# Design review: an antibody Fv against an HxlR-type helix-turn-helix protein

Target, an HTH hxlR-type domain-containing protein from the Terrabacteria group: MVIIYILSEGTLRFSEIRRRLPHITEANLTKDLRMLERYGVIHREVYPAVPPKVEYSLTEMGKDVLPILNSINNWAKNRGCCKSRIRIATSSTS

Starting Fv: VH: EVQLVESGGGLVQPGRSLKLSCLASGSTFSVYPMKWIRQAPGKGLEWVASITIFDDETYYADTVKGRFTISRDNARNTLYLQMTSLRSEDTALYYCAAVNIRLKYPTLGFWGPGTVVTVSS VL: EIVLTQSPTTMAASPGEKVTLNCLASSSVDRITWYQQKSGASPKLWIYGTSNLASGVPNRFSGSGSGTSYSLAISSMEAEDVATYYCLHYSSSIPLTFGAGTKLELK

Folding the sequences together gives this model.
């Protein structure tokens, strides 16, 4: 999942994540972030300010998933079957 | 944890090409976002290029766009910087650096000793 | 693009003296990273996330700030603190911006 790759490089706000995913809707990004949070892959931090600052980061579980994703990505590239970015980014089957 | 060693620097004439390498050891190279940072003699640090752990996502400073290409070979644990159309202002010590993803706030945490590139006629 | 302005450009301090180095951002940023670079050496991560000391950094160092104004402080200068200190605005998706550095010298 491309969100995990994006957050491996830093702690980001929603708009910063969305800027890296130009074709995702806000609704779909919100849904994906909530799912990843629910499964313990990412952490959502709300700082008590006006207006509130909300940040997203990988949990330790999320960081541990990176080698698995890279193994899948490397496997796909070695077979030469598809663009690796698109395959990793759309690992969910809808 | 990760140790980085750059190589491939040297003295070249303006307009020529040079390819830098950065060999990583000690940890799984493929999970580190990587960057090239340079430092001209007596000057500060300047970001040159970034590559994510996704091969398709690369970023460049405006001063090197179109001339420099960052790439990585995960099988060889090596980061590359292909430099073309070199100019005298590209003269610098070139550092390979990696993001420490285990910090609460990830940032550049691992640096190599650098490799010197001198562009002079 | 964020521009980081470090001040002063150079500073000299006597042993035991309190030192404060400043980093001013051209627009609001969430965090600043600090690097220490001794002559002839690679930069070392010194402070990350504005105020977190990197491993091995003496407790006399501290970092603070928010918005556009950030600082690195040394409560009591020691000879081993002689170095150039750079601030960095780290971002995964926009250009990385280093300040020009502050050279700290022993008086």
């Amino acid at each position: 999942m491309v969100i995990i790759y994006i957050l491996s490089e830093g702690t980001l706000r929603f708009s910063e994540i969305r800027r890296r995913l130009p074709h995702i809707t806000e609704a779909n990004l919100t849904k994906d972030l909530r799912m990843l949070e629910r499964y313990g892959v990412i952490h959502r931090e709300v700082y008590p300010a006006v207006p509130p600052k909300v940040e997203y980061s990988l949990t330790e579980m999320g960081k541990d998933v990176l080698p698995i994703l890279n193994s899948i990505n490397n496997w796909a590239k070695n077979r030469g079957c598809c663009k690796s970015r698109i395959r990793i980014a759309t690992s969910s089957t809808s | 944890e990760v140790q980085l060693v750059e190589s491939g620097g040297g003295l070249v004439q303006p307009g020529r090409s040079l390819k830098l390498s950065c060999l990583a050891s000690g940890s799984t190279f493929s999970v580190y976002p990587m960057k090239w940072i340079r430092q001209a003699p007596g000057k500060g640090l300047e970001w040159v290029a970034s590559i994510t752990i996704f091969d398709d996502e690369t970023y460049y400073a405006d001063t090197v766009k179109g001339r420099f290409t960052i790439s990585r070979d995960n099988a060889r644990n090596t980061l590359y910087l292909q430099m073309t159309s070199l100019r005298s202002e590209d003269t610098a010590l070139y550092y390979c650096a990696a993001v420490n993803i285990r910090l609460k706030y990830p940032t550049l945490g691992f640096w190599g000793p650098g490799t010197v590139v001198t562009v002079s006629s | 693009e964020i521009v980081l302005t470090q001040s002063p450009t150079t500073m000299a301090a006597s042993p035991g003296e309190k030192v404060t180095l400043n980093c001013l951002a051209s627009s609001s940023v969430d965090r600043i990273t600090w690097y220490q670079q001794k002559s002839g050496a690679s930069p070392k991560l010194w402070i990350y996330g504005t105020s977190n000391l990197a491993s091995g950094v003496p407790n006399r160092f501290s970092g603070s700030g928010s918005g556009t104004s950030y600082s690195l402080a040394i409560s009591s200068m020691e000879a081993e603190d002689v170095a150039t200190y750079y601030c960095l605005h780290y971002s995964s998706s926009i250009p990385l911006t280093f300040g020009a550095g502050t050279k700290l010298e022993l008086k």

Heavy- and light-chain residues carry the prefixes H: and L:, and unprefixed residues belong to the target. Numbering runs sequentially along each chain.

The site centered on the helix carrying Tyr5 and Glu9 and the loop from Gly10 to Arg13. CDR-H2 lay against Val2 and Tyr5, CDR-H3 reached Glu60, Lys63 and Asp64 on another helix, and CDR-L1 faced the strand residues Lys53 and Glu55. CDR-L3 met Glu9.

All structures and binding effects described here came from computation, not experiment. Each trial was compared with the parent, the best design up to that point, and replacements were carried forward only where stated.

## 1. H:I101Y

H:Ile101 in CDR-H3 made a backbone hydrogen bond to Lys63. With tyrosine there, predicted affinity increased, and the variant became the parent. H:Tyr101 packed against Ser8, Lys63 and Leu66, while new hydrogen bonds joined H:Ser30 to Asn70 and H:Arg102 to the Lys63 backbone. The broad ring probably spanned the two helices better than isoleucine could.

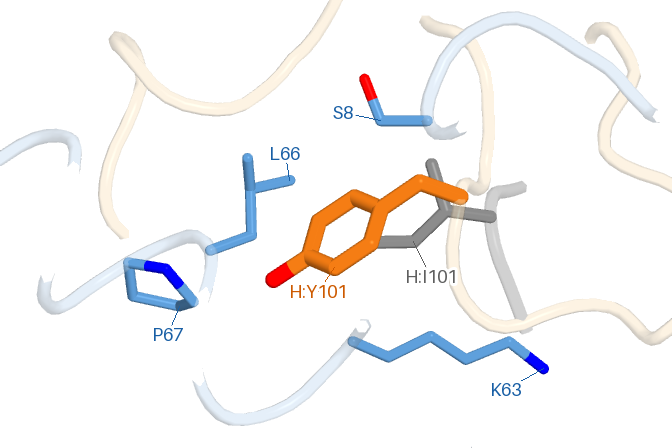
H:I101Y beside Ser8, Lys63, Leu66 and Pro67, with the old side chain gray, the new one orange and target residues blue. Dashes in these pictures mark polar contacts in a single prediction; the text follows the consensus of the predictions, so the two can differ.

## 2. L:R31S

L:Arg31 in CDR-L1 packed on Thr11 and formed a salt bridge with Glu55, although it lay near the like-charged Lys53. Predicted binding was greatly reduced by serine. The short side chain held no lasting contact, and the salt bridge from H:Glu57 to Arg20 also disappeared. Arginine's reach and charge apparently outweighed any repulsion from Lys53.

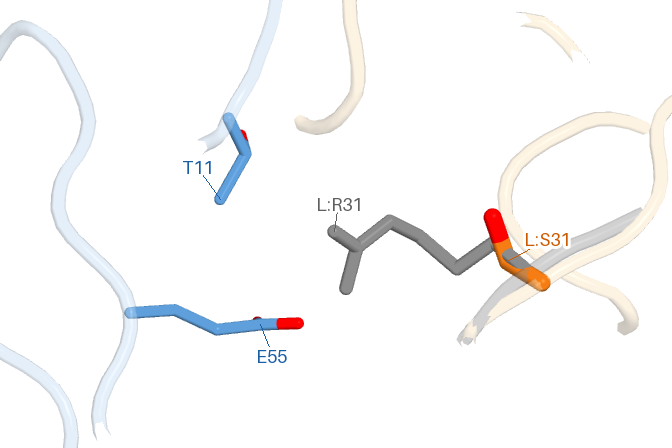
L:R31S with Thr11 and Glu55.

## 3. H:Y101Q and L:Y90W

H:Tyr101 rested on Ser8, Lys63 and Leu66, and L:Tyr90 in CDR-L3 packed on Glu9 and hydrogen-bonded to its backbone. The pair ranked worse. H:Gln101 touched only Ser8, and L:Trp90 kept the hydrogen bond without the packing. H:Thr52 and L:Ser92 also left Glu9. Losing the ring between the helices was a plausible cost, but the two effects were not separated.

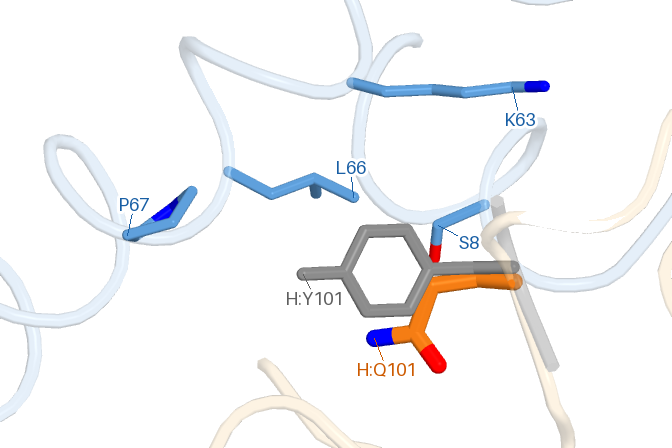
H:Y101Q with Ser8, Lys63, Leu66 and Pro67.

## 4. L:Y90V

Here L:Tyr90, with its packing and hydrogen bond at Glu9, was replaced alone. Valine was predicted to be neutral, though it made no consistent target contact. H:Pro106 gained packing on Glu9 and may have compensated. The surrounding contacts shifted as in trial 3, including loss of the H:Glu57 salt bridge, which cast more suspicion on H:Gln101 in that trial.

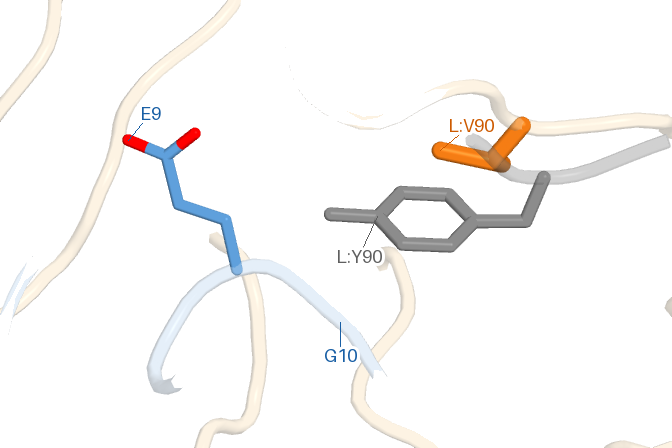
L:Y90V near Glu9 and Gly10.

## 5. H:I53D and H:Y101L

H:Ile53 in CDR-H2 packed on Tyr5, and H:Tyr101 on Ser8, Lys63 and Leu66. Together these replacements were predicted to be highly deleterious. The complex could not be modelled reliably, so no new contacts could be assigned. A partly buried charge beside Tyr5, the missing ring at H:101, or both could have been responsible.

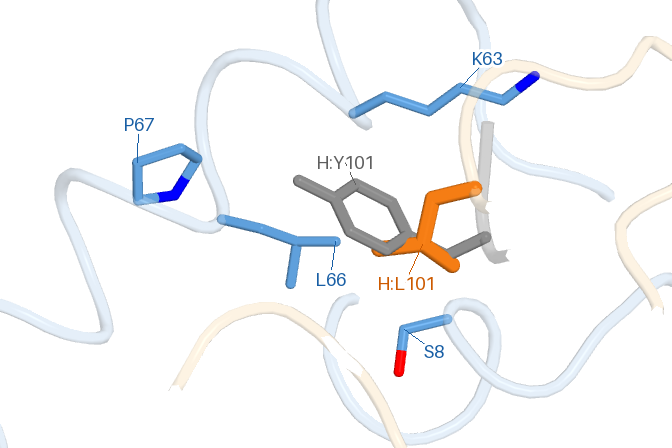
H:Y101L with Ser8, Lys63, Leu66 and Pro67.

## 6. H:R102Y and L:S92Y

H:Arg102 formed salt bridges with Glu60 and Asp64, besides packing and hydrogen bonding at Lys63. L:Ser92 touched Glu9. Predicted affinity decreased. H:Tyr102 stayed on Lys63 but lost the salt bridges, while L:Tyr92 spread over Ile6, Glu9, Leu12 and Arg20, hydrogen-bonding to the last. The extra packing may have failed to repay the lost charge pairing, though either tyrosine could have been unfavorable.

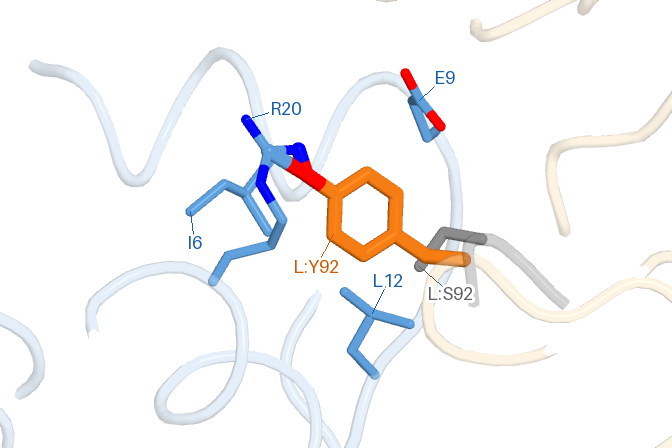
L:S92Y among Ile6, Glu9, Leu12 and Arg20.

## 7. H:P106R

H:Pro106 in CDR-H3 sat against Ser8 and Gly10, where the target's helix ends. Arginine was predicted to be damaging. It packed on Glu9 and formed a salt bridge with Glu16, but the backbone hydrogen bond from H:Leu103 to Lys63 was lost, as were CDR-H2 contacts with Glu9 and Arg20. Proline's compact, rigid ring probably helped hold the loop in shape.

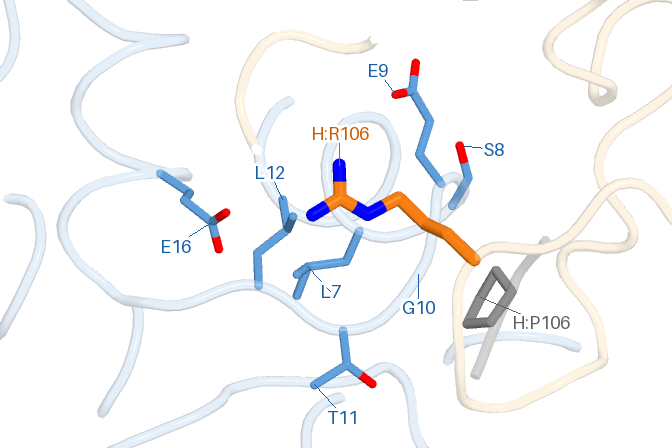
H:P106R with Ser8, Glu9, Gly10 and Glu16.

## 8. H:D55L

H:Asp55 in CDR-H2 only grazed Arg85. Predicted binding was essentially unchanged with leucine, which found no stable partner. Neighboring H:Phe54 exchanged packing on Val2 for Asn73. Position H:55 seemed too peripheral for either side chain to matter much.

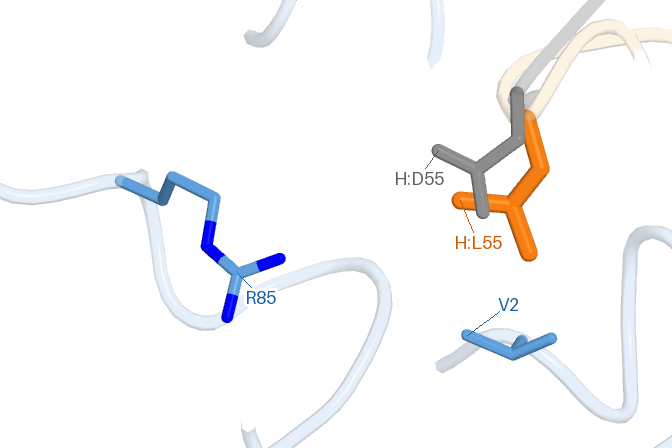
H:D55L near Val2 and Arg85.

## 9. H:V99I and H:Y105N

In CDR-H3, H:Val99 lay at the edge of contact with Ser8 and Glu9, and H:Tyr105 packed on Thr11. The combination was predicted to be beneficial, and both replacements entered the parent. H:Ile99 packed on Glu9, and H:Asn105 hydrogen-bonded to Thr11. H:Phe54 gained packing on Asn73 and a backbone hydrogen bond to Lys77, while H:Thr52 and H:Glu57 lost their contacts. Isoleucine's extra carbon may have filled a gap, and an amide suits threonine's hydroxyl, but neither replacement was tested alone.

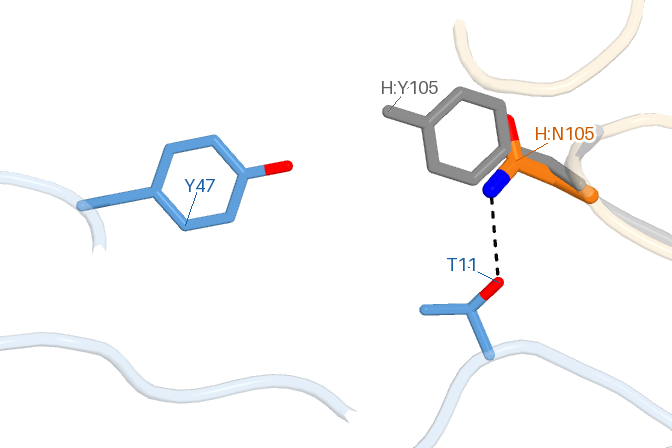
H:Y105N with Thr11 and Tyr47.

## 10. H:Y101I and L:D30S

H:Tyr101 covered Ser8, Lys63 and Leu66. L:Asp30 in CDR-L1 formed salt bridges with Arg13 and Lys53, close to the acidic Glu16 and Glu55. Predicted affinity decreased sharply. H:Ile101 retained packing only on Ser8, along with a backbone hydrogen bond to Lys63, and L:Ser30 traded the salt bridges for a hydrogen bond to Glu55. Reversing trial 1 probably explained part of the drop, and removing the negative charge may have added to it.

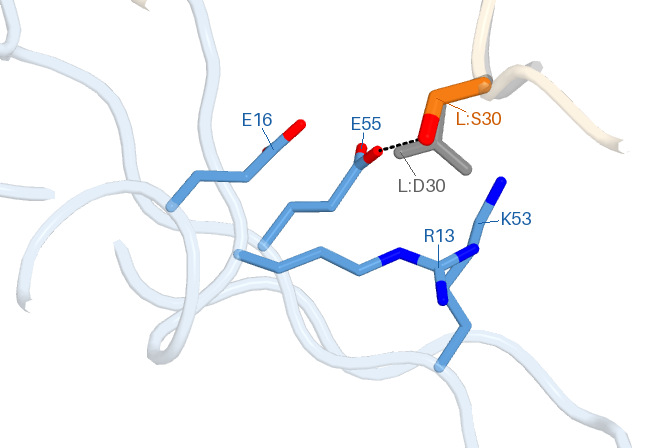
L:D30S with Arg13, Glu16, Lys53 and Glu55.

## 11. L:S92N and L:S93N

In this parent, L:Ser92 packed on Leu12 and Glu16 and made a backbone hydrogen bond to Arg20, which L:Ser93 just brushed. The asparagines were predicted to be tolerated, ranking about level with the parent. L:Asn92 hydrogen-bonded to Arg20 and the Glu16 backbone, and L:Asn93 to Glu9, but H:Phe54 lost Asn73 and Lys77. The new bonds may simply have replaced bonds to water, or been offset by those losses.

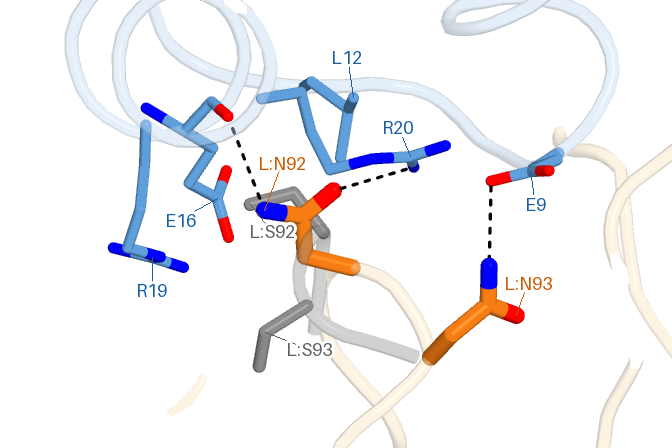
L:S92N and L:S93N with Glu9, Leu12, Glu16, Arg19 and Arg20.

## 12. H:L103V and L:D30H

H:Leu103 hydrogen-bonded to Lys63 through its backbone, and L:Asp30 paired with Arg13 and Lys53. This variant ranked far worse. H:Val103 scarcely reached Lys63. L:His30 hydrogen-bonded to Arg13 and packed on it and Glu55, without salt bridges. A largely neutral histidine was probably a poor substitute for the carboxylate, and β-branched valine may also have disturbed CDR-H3.

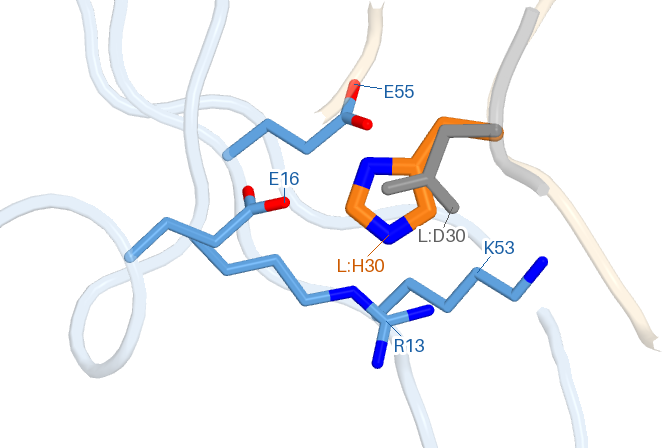
L:D30H with Arg13, Glu16, Lys53 and Glu55.

## 13. H:Y59W

H:Tyr59 in CDR-H2 made only glancing contact with Arg20. Tryptophan left predicted binding about the same. The indole packed on Arg20 and the H:Glu57 salt bridge returned, while H:Phe54 gained Asn70 but lost Val2 and Lys77. Gains on one side of the loop seemed to cancel losses on the other.

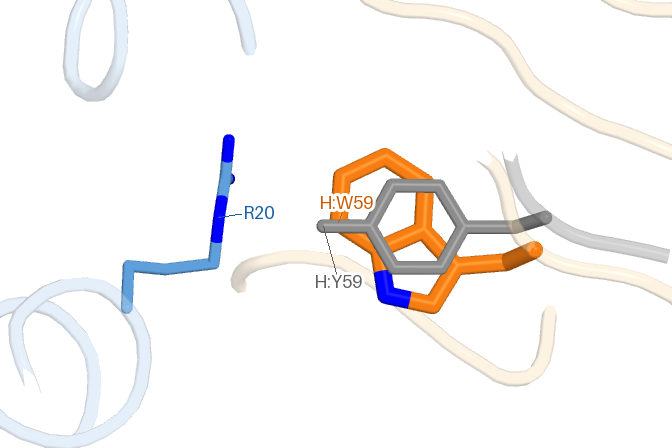
H:Y59W beside Arg20.

## 14. L:D30Q and L:S92K

L:Asp30 bridged Arg13 and Lys53, while L:Ser92 contacted Leu12, Glu16 and Arg20. The replacements were predicted to be severely damaging. L:Gln30 merely packed on Glu55, and L:Lys92 packed on Glu16 without forming a salt bridge. Lysine may have been unwelcome near Arg20. Still, serine, histidine and glutamine at L:30 had each accompanied a large predicted loss, pointing to the missing negative charge, although always alongside another replacement.

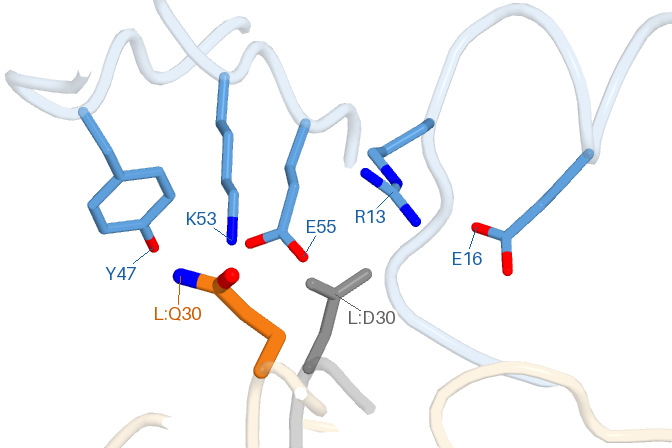
L:D30Q with Arg13, Glu16, Lys53 and Glu55.

## 15. H:L103S

H:Leu103 engaged the target only through its backbone hydrogen bond to Lys63. With serine, predicted binding was reduced. That bond survived, so the contacts did not explain the result. Leucine may have supported the shape of CDR-H3 in a way that neither serine nor the earlier valine could.

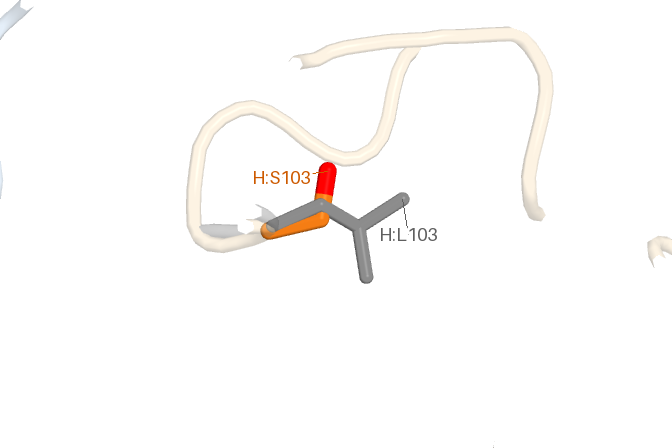
H:L103S, with no target residue near enough to be drawn.

## 16. H:S30Y and H:Y101L

H:Ser30 in CDR-H1 hydrogen-bonded to Asn70 and Asn74, and H:Tyr101 lay on Ser8, Lys63 and Leu66. Predicted affinity decreased steeply, and no dependable binding arrangement emerged. A bulky ring at H:30 may have crowded the asparagines. However, H:Y101L was shared with the similarly uncertain complex of trial 5, making it a suspect in both.

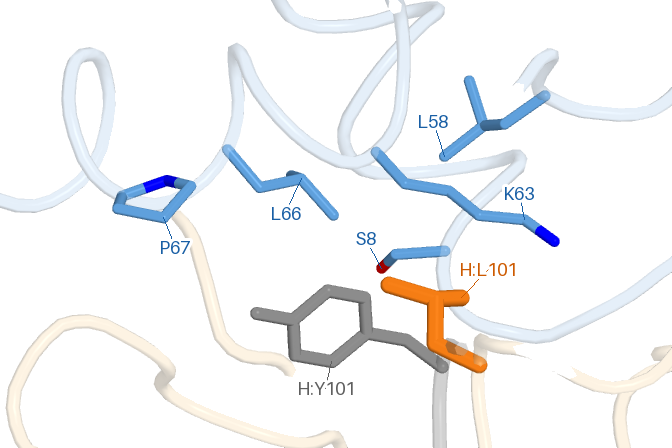
H:Y101L with Ser8, Leu58, Lys63, Leu66 and Pro67.

## 17. H:I53S

H:Ile53 packed against Tyr5. Serine was predicted to be advantageous and was retained. It still packed on Tyr5, while H:Val31 shifted from Pro67 to Leu66. These modest changes did not clearly account for the gain, though a smaller side chain may have let the loops settle more comfortably. Unlike the aspartate in trial 5, serine added no charge and came with H:Tyr101 intact.

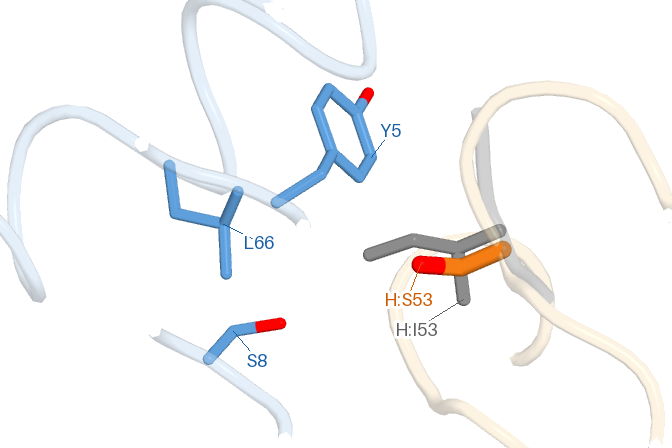
H:I53S with Tyr5, Ser8 and Leu66.

## The best design and what the target favors

The best design carried H:I53S, H:V99I, H:I101Y and H:Y105N, with the light chain unchanged. It ranked far better than the start, and its interface was predicted with confidence.

Final Fv: VH: EVQLVESGGGLVQPGRSLKLSCLASGSTFSVYPMKWIRQAPGKGLEWVASITSFDDETYYADTVKGRFTISRDNARNTLYLQMTSLRSEDTALYYCAAINYRLKNPTLGFWGPGTVVTVSS VL: EIVLTQSPTTMAASPGEKVTLNCLASSSVDRITWYQQKSGASPKLWIYGTSNLASGVPNRFSGSGSGTSYSLAISSMEAEDVATYYCLHYSSSIPLTFGAGTKLELK

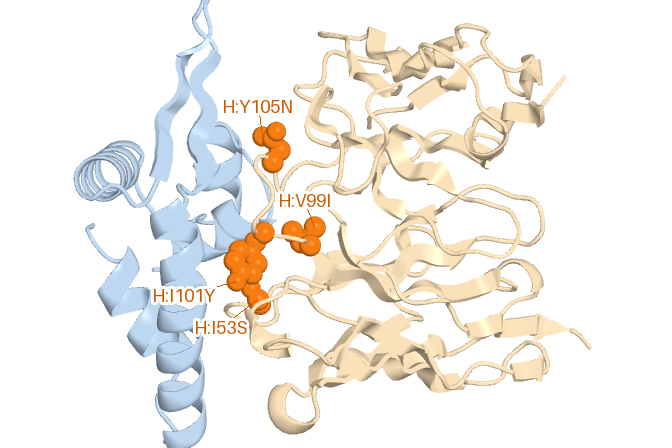
The final complex, with the target pale blue, the binder pale orange and side chains that differ from the start as orange spheres.

The predictions favored tyrosine at H:101, spanning Ser8, Lys63 and Leu66, and a small neutral residue at H:53 against Tyr5. Around Glu9 and Thr11, they favored H:Ile99 together with H:Asn105. H:Pro106 and H:Leu103 appeared worth keeping, probably for loop shape. H:Phe54 and H:Ser30 supplied packing and hydrogen bonds along the helix from Asn70 to Lys77, though their individual value was not established.

The predictions also favored matched charges: arginine at L:31 for Glu55 and, on evidence from paired replacements, aspartate at L:30 for Arg13 and Lys53 and arginine at H:102 for Asp64. H:55, H:59, L:90, L:92 and L:93 each accepted a replacement with no predicted gain. The changes to avoid were those that removed these charge pairs, gave up the ring at H:101 or risked loosening CDR-H3, even when they added contacts elsewhere.